# Mutations in a minibinder against a Moorella acyltransferase

The target was 1-acyl-sn-glycerol-3-phosphate acyltransferase from Moorella.

Target sequence: MKICLAVRMGICPHQKVPFLAEPYFRRILQVFYQFAKFVCYLFLRFFCRWEVQGRENFPLEGPVIVIANHISYLDPVAVGVAAPRTVRFMAKEELFHIPVVNWIIKGLHAFPVRRGRSDRAALKAALEVLQDGQVLGMFPEGTRSKDGRLLPFQHGAALLALKTGAPLLPVAVKNTNRVFRGGRIKVIIGRPLKFETAGPSTPQQVQDLTVAAYQAVAKMLA

Starting binder: HDMSEEELVEYARMEFEFLALFLKFLNDEERKKMARDAAELFANSDEAYQIFLDFARVLMGEDELMSEFLDILEEAYKEVKKEKNQ

All structures and binding outcomes here were predicted by computation, and none was checked by experiment.

## Step 1: Phenylalanine 18 to glutamine

With phenylalanine 18 changed to glutamine, the binder was predicted to grip the target worse than its parent, the starting design. The mutation replaced an aromatic ring in helix 1 with a polar amide. Neither design had a reliable pose, so contacts could not explain the decline.

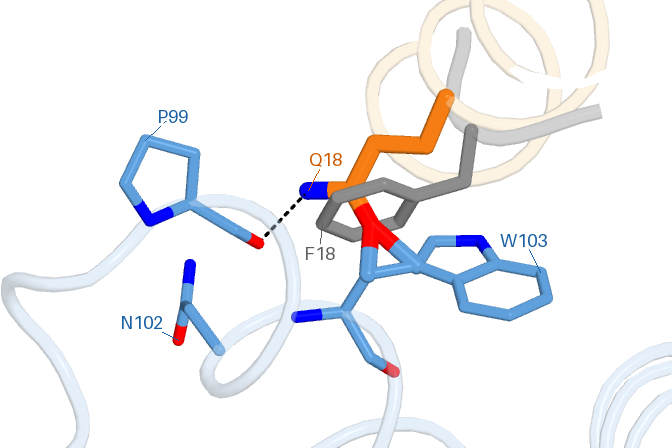
Phenylalanine 18 (gray, old binder laid onto the new pose) to glutamine (orange), with target Pro99, Asn102 and Trp103 (blue). Only one of the repeated predictions is pictured each time, with dashes for its possible hydrogen bonds; the text goes by what most predictions agree on, which may be fewer bonds.

## Step 2: Valine 9 to lysine

For predicted binding, valine 9 to lysine was detrimental. A small hydrophobic side chain in helix 1 became long and positively charged, and the binder's placement remained uncertain.

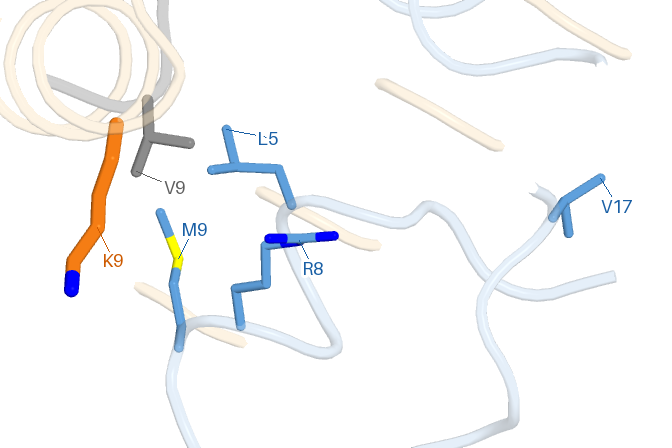
Valine 9 to lysine, with target Leu5, Arg8, Met9 and Val17.

## Step 3: Methionine 14 to lysine

The methionine 14 to lysine variant underperformed the parent in modelled binding. Lysine has a similar reach, so adding charge to this helix 1 site may have been the cost, although no dependable pose supported that inference.

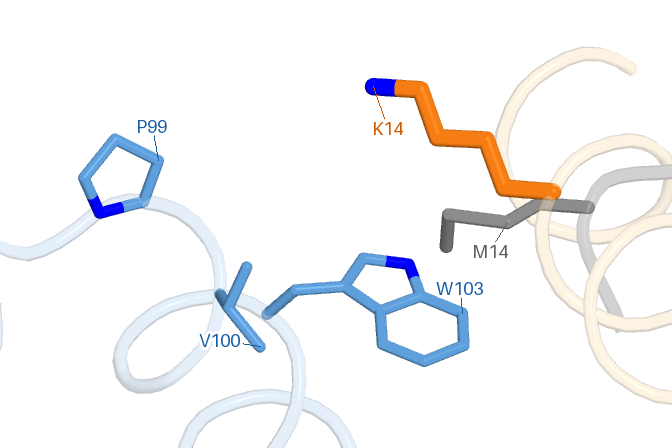
Methionine 14 to lysine, with target Pro99, Val100 and Trp103.

## Step 4: Phenylalanine 55 to valine

With phenylalanine 55 mutated to valine, the expected grip weakened. This helix 3 position stayed hydrophobic but lost its ring and much of its bulk. The pose was too uncertain to identify any lost contact.

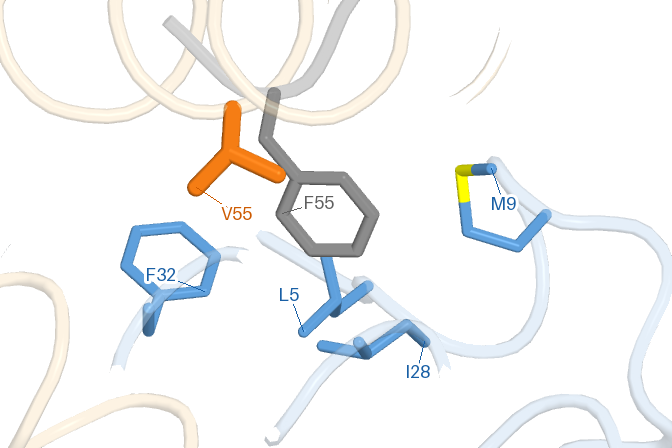
Phenylalanine 55 to valine, with target Leu5, Met9, Ile28 and Phe32.

## Step 5: Glutamate 15 to proline

Glutamate 15 to proline harmed computed binding. Proline lacks the backbone hydrogen used in helical hydrogen bonds and may have distorted helix 1, but there was no trustworthy complex to inspect.

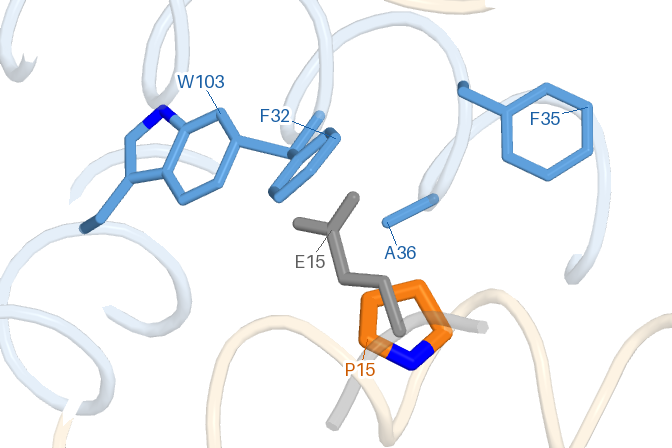
Glutamate 15 to proline, with target Phe32, Phe35, Ala36 and Trp103.

## Step 6: Glutamate 15 to methionine

The glutamate 15 to methionine variant fell short of the parent in predicted binding, again without a settled pose. Methionine suits helices, which suggested that removing the charge while preserving the helix was not enough.

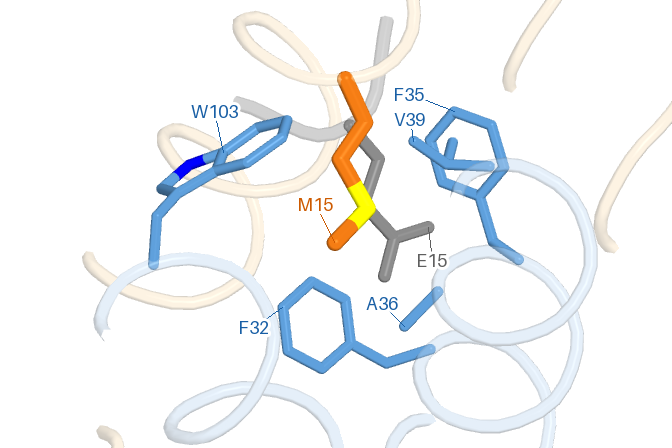
Glutamate 15 to methionine, with target Phe32, Phe35, Ala36, Val39 and Trp103.

## Step 7: Tyrosine 49 to phenylalanine

With tyrosine 49 changed to phenylalanine, the modelled grip was about the same. Removing this hydroxyl from helix 3 left the placement unresolved, and the parent was retained.

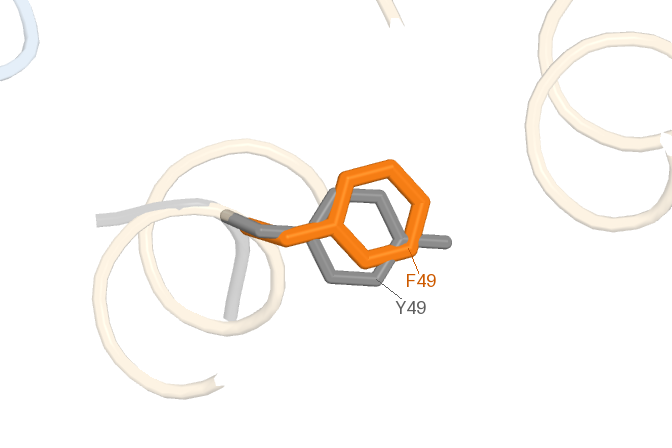
Tyrosine 49 to phenylalanine, with no target residue near enough to draw.

## Step 8: Isoleucine 51 to valine

Isoleucine 51 to valine was unfavorable for predicted binding. It shortened a helix 3 side chain by one carbon, and no reliable contacts showed why that mattered. The starting design remained the parent.

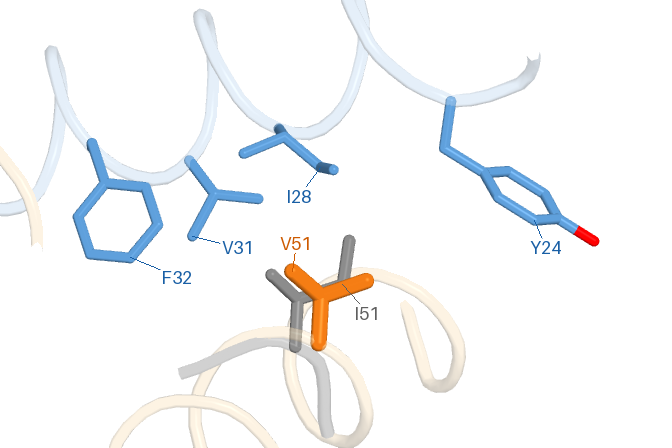
Isoleucine 51 to valine, with target Tyr24, Ile28, Val31 and Phe32.

## Step 9: Alanine 38 to isoleucine

The alanine 38 to isoleucine variant outperformed the parent in computed binding. The binder now had a credible pose, with its Ile38, in helix 2, resting against target Phe38. The larger branched side chain probably offered the ring a hydrophobic surface that alanine's methyl group could not. This variant became the parent.

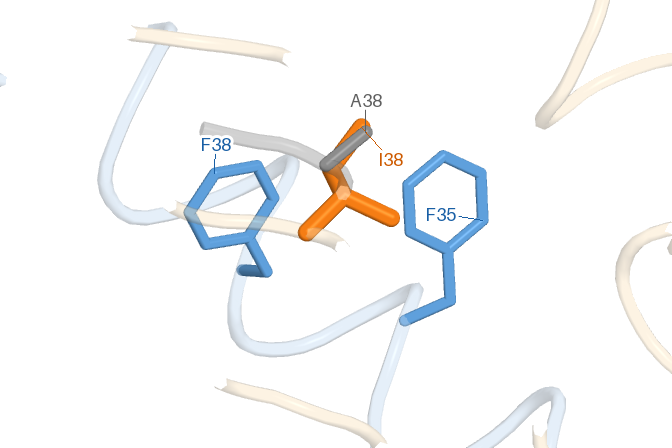
Alanine 38 to isoleucine, with target Phe35 and Phe38.

## Step 10: Phenylalanine 22 to methionine

With phenylalanine 22 mutated to methionine, the binder was predicted to grip better. From helix 1, phenylalanine had touched target Leu42 and Phe47. Methionine kept both and added Phe43, perhaps because a flexible chain fitted between the rings more easily.

Elsewhere, binder Tyr11 and Met14 reached target Tyr33 and Pro99, respectively, and binder Glu15 hydrogen-bonded to target Trp103. Some packing against target Phe35 and Phe38 was lost. The mutation was carried forward.

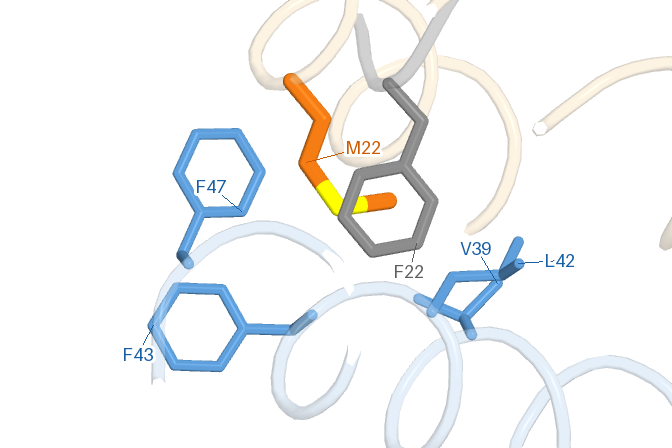
Phenylalanine 22 to methionine, with target Val39, Leu42, Phe43 and Phe47.

## Step 11: Leucine 26 to tyrosine

For modelled binding, leucine 26 to tyrosine was severely detrimental. The leucine, in a binder loop, had lain against target Phe46 and Phe47, whereas the variant could no longer be placed reliably. Tyrosine may have been too bulky or polar for that patch.

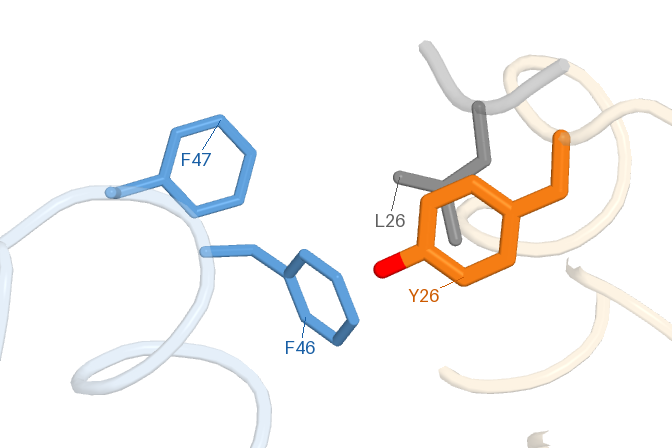
Leucine 26 to tyrosine, with target Phe46 and Phe47.

## Step 12: Tyrosine 11 to phenylalanine

The tyrosine 11 to phenylalanine variant trailed the parent in predicted binding. In helix 1, tyrosine had contacted target Phe32, Tyr33 and Trp103 and hydrogen-bonded to the Trp103 backbone. Phenylalanine lost that bond and touched Ala36 in place of Trp103. The pose shifted, and binder Glu15 and Phe18 also lost interactions with target Trp103, suggesting that the hydroxyl had helped position the helix.

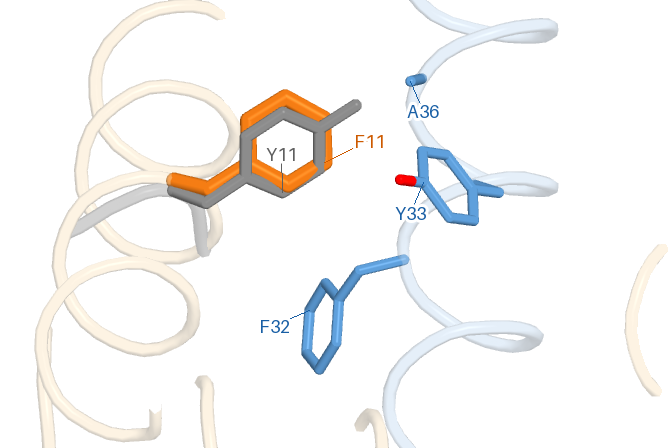
Tyrosine 11 to phenylalanine, the old binder laid onto the new pose, with target Phe32, Tyr33 and Ala36.

## Step 13: Methionine 34 to histidine

With methionine 34 changed to histidine, the computed grip worsened. Methionine, in helix 2, had bridged target Leu42 and Phe46, while histidine met Phe38 and Leu42. The binder shifted, losing contacts with target Tyr33 and Pro99 and a hydrogen bond to Trp103. A rigid polar ring probably suited this oily surface less well.

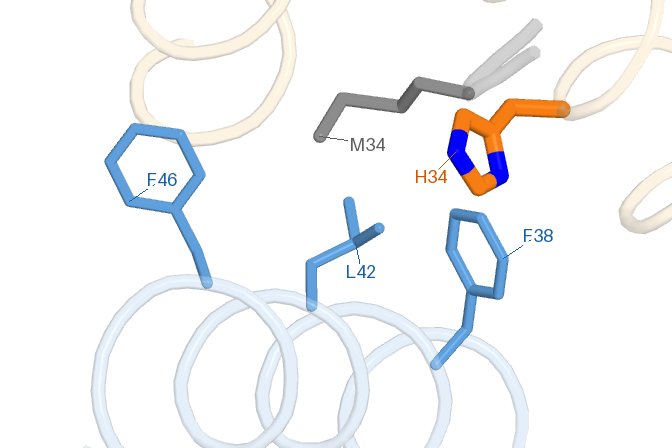
Methionine 34 to histidine, with target Phe38, Leu42 and Phe46.

## Step 14: Glutamate 15 to asparagine

Glutamate 15 to asparagine was strongly beneficial for predicted binding. Both side chains sat among target Phe32, Phe35, Ala36 and Trp103, but the hydrogen bond moved from Trp103 to the Ala36 backbone. Binder Met3 and Tyr11 gained contact with target Lys106, and Tyr11 also with target Ala36, while binder Phe18 left target Val39 and Phe43.

A short neutral amide plausibly supplied a hydrogen bond, which methionine could not readily offer, without placing glutamate's charge among hydrophobic neighbors. This variant became the parent.

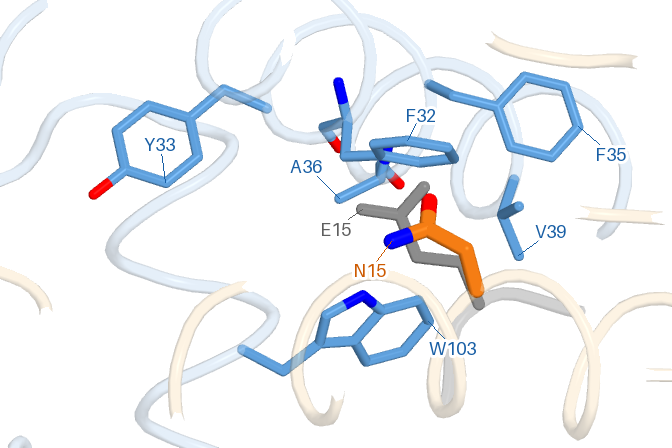
Glutamate 15 to asparagine, with target Phe32, Phe35, Ala36 and Trp103.

## Step 15: Tyrosine 11 to phenylalanine alongside Asn15

The tyrosine 11 to phenylalanine variant fell far below the new parent in modelled binding. Tyrosine had hydrogen-bonded to the backbones of target Trp103 and Gly107. Phenylalanine stayed against target Phe32, Tyr33 and Trp103, but lost those bonds and the packing with Ala36 and Lys106. The penalty exceeded that in step 12, probably because tyrosine was more fully engaged in this parent.

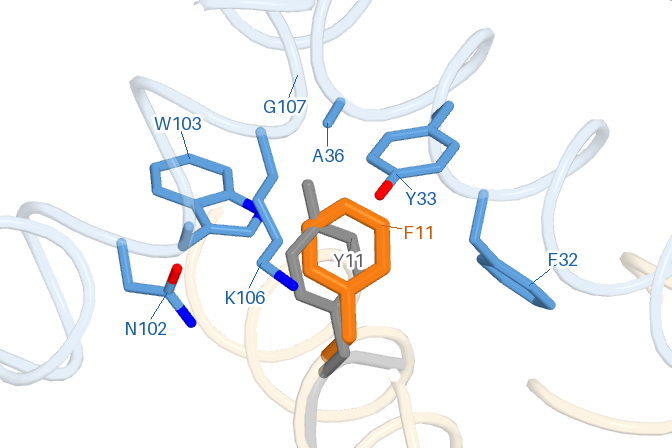
Tyrosine 11 to phenylalanine, with target Phe32, Tyr33, Trp103, Lys106 and Gly107.

## Step 16: Isoleucine 51 to tryptophan

With isoleucine 51 mutated to tryptophan, the binder was expected to grip about as well as before. Tryptophan retained isoleucine's contacts with target Ile28 and Val31 and extended to Tyr24 and Arg27, while binder Asn15 lost touch with target Phe32. The broader footprint brought no clear gain, so isoleucine stayed.

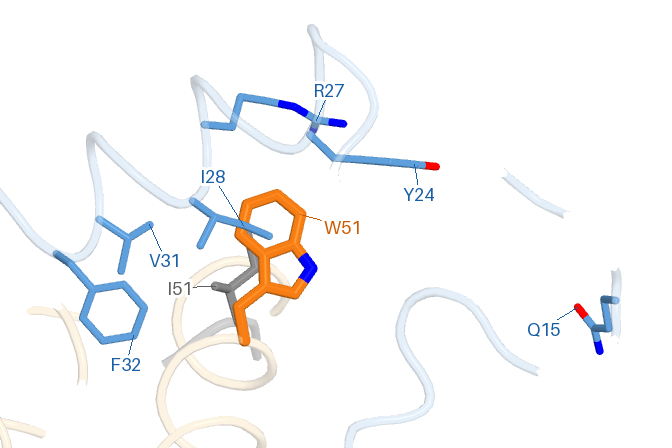
Isoleucine 51 to tryptophan, with target Tyr24, Arg27, Ile28 and Val31.

## Step 17: Phenylalanine 52 to lysine

Phenylalanine 52 to lysine was highly damaging to computed binding. The helix 3 ring had leaned on target Phe35, whereas lysine only grazed Phe32. In the shifted pose, binder Asn15 found new hydrogen bonds, but binder Met3 left target Leu29 and Lys106, and binder Leu8 left target Phe25. Replacing aromatic packing with a charge likely unsettled the wider interface.

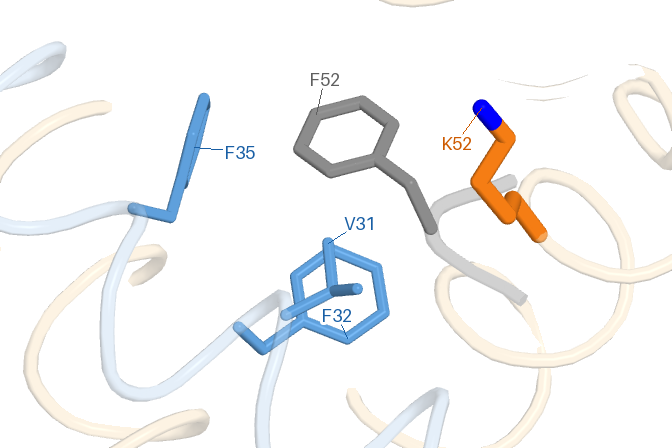
Phenylalanine 52 to lysine, with target Val31, Phe32 and Phe35.

## Step 18: Asparagine 15 to glutamine

The asparagine 15 to glutamine variant greatly underperformed the parent in predicted binding. Glutamine kept the same neighbors and the bond to target Ala36, even adding one to the Phe32 backbone, so local contacts did not explain the drop. Binder Phe18 regained target Val39 and Phe43, but binder Met3, Glu5 and Tyr11 lost target Lys106, Leu20 and Ala36, respectively. The extra carbon may have nudged the start of helix 1 away.

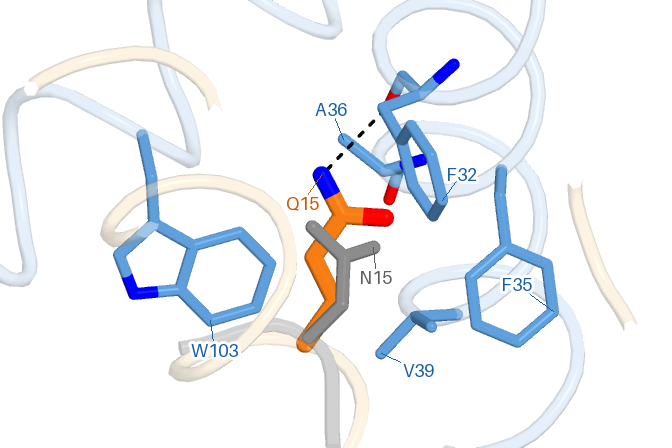
Asparagine 15 to glutamine, with target Phe32, Phe35, Ala36, Val39 and Trp103.

## The resulting design

The best design came from step 14 and combined alanine 38 to isoleucine, phenylalanine 22 to methionine and glutamate 15 to asparagine. Its predicted binding was far better than the start's, and its interface was modelled with confidence.

Final binder: HDMSEEELVEYARMNFEFLALMLKFLNDEERKKMARDIAELFANSDEAYQIFLDFARVLMGEDELMSEFLDILEEAYKEVKKEKNQ

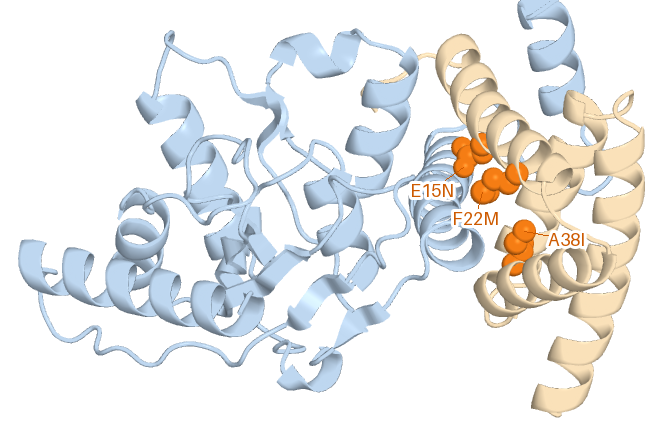
The whole final complex, with the target pale blue, the binder pale orange and side chains differing from the start as orange spheres.

## What the predictions favored

The predictions favored hydrophobic coverage of the target's aromatic-rich helices. On the binder, this meant flexible Met22 against target Leu42, Phe43 and Phe47, nonpolar Leu26 and Met34 around target Phe46, branched Ile38 against target Phe35, Phe38 and Leu42, and aromatic Phe52 against target Phe35. Binder Met14 and Phe18 covered target Val100 and Trp103, while binder Ile51 and Phe55 met target Ile28.

Polar groups were favored where they reached the target's backbone: a tyrosine hydroxyl at binder position 11 and asparagine's short amide at 15. Binder Asp37 and Glu47 formed salt bridges with target Arg45 and Arg27, respectively, but their value went untested.

The binder changes to avoid, by these predictions, were lysine at 9, 14 or 52, more polar residues at 18, 26 or 34, shrinking 51 or 55 to valine, removing the hydroxyl at 11, and placing proline or a longer side chain at 15.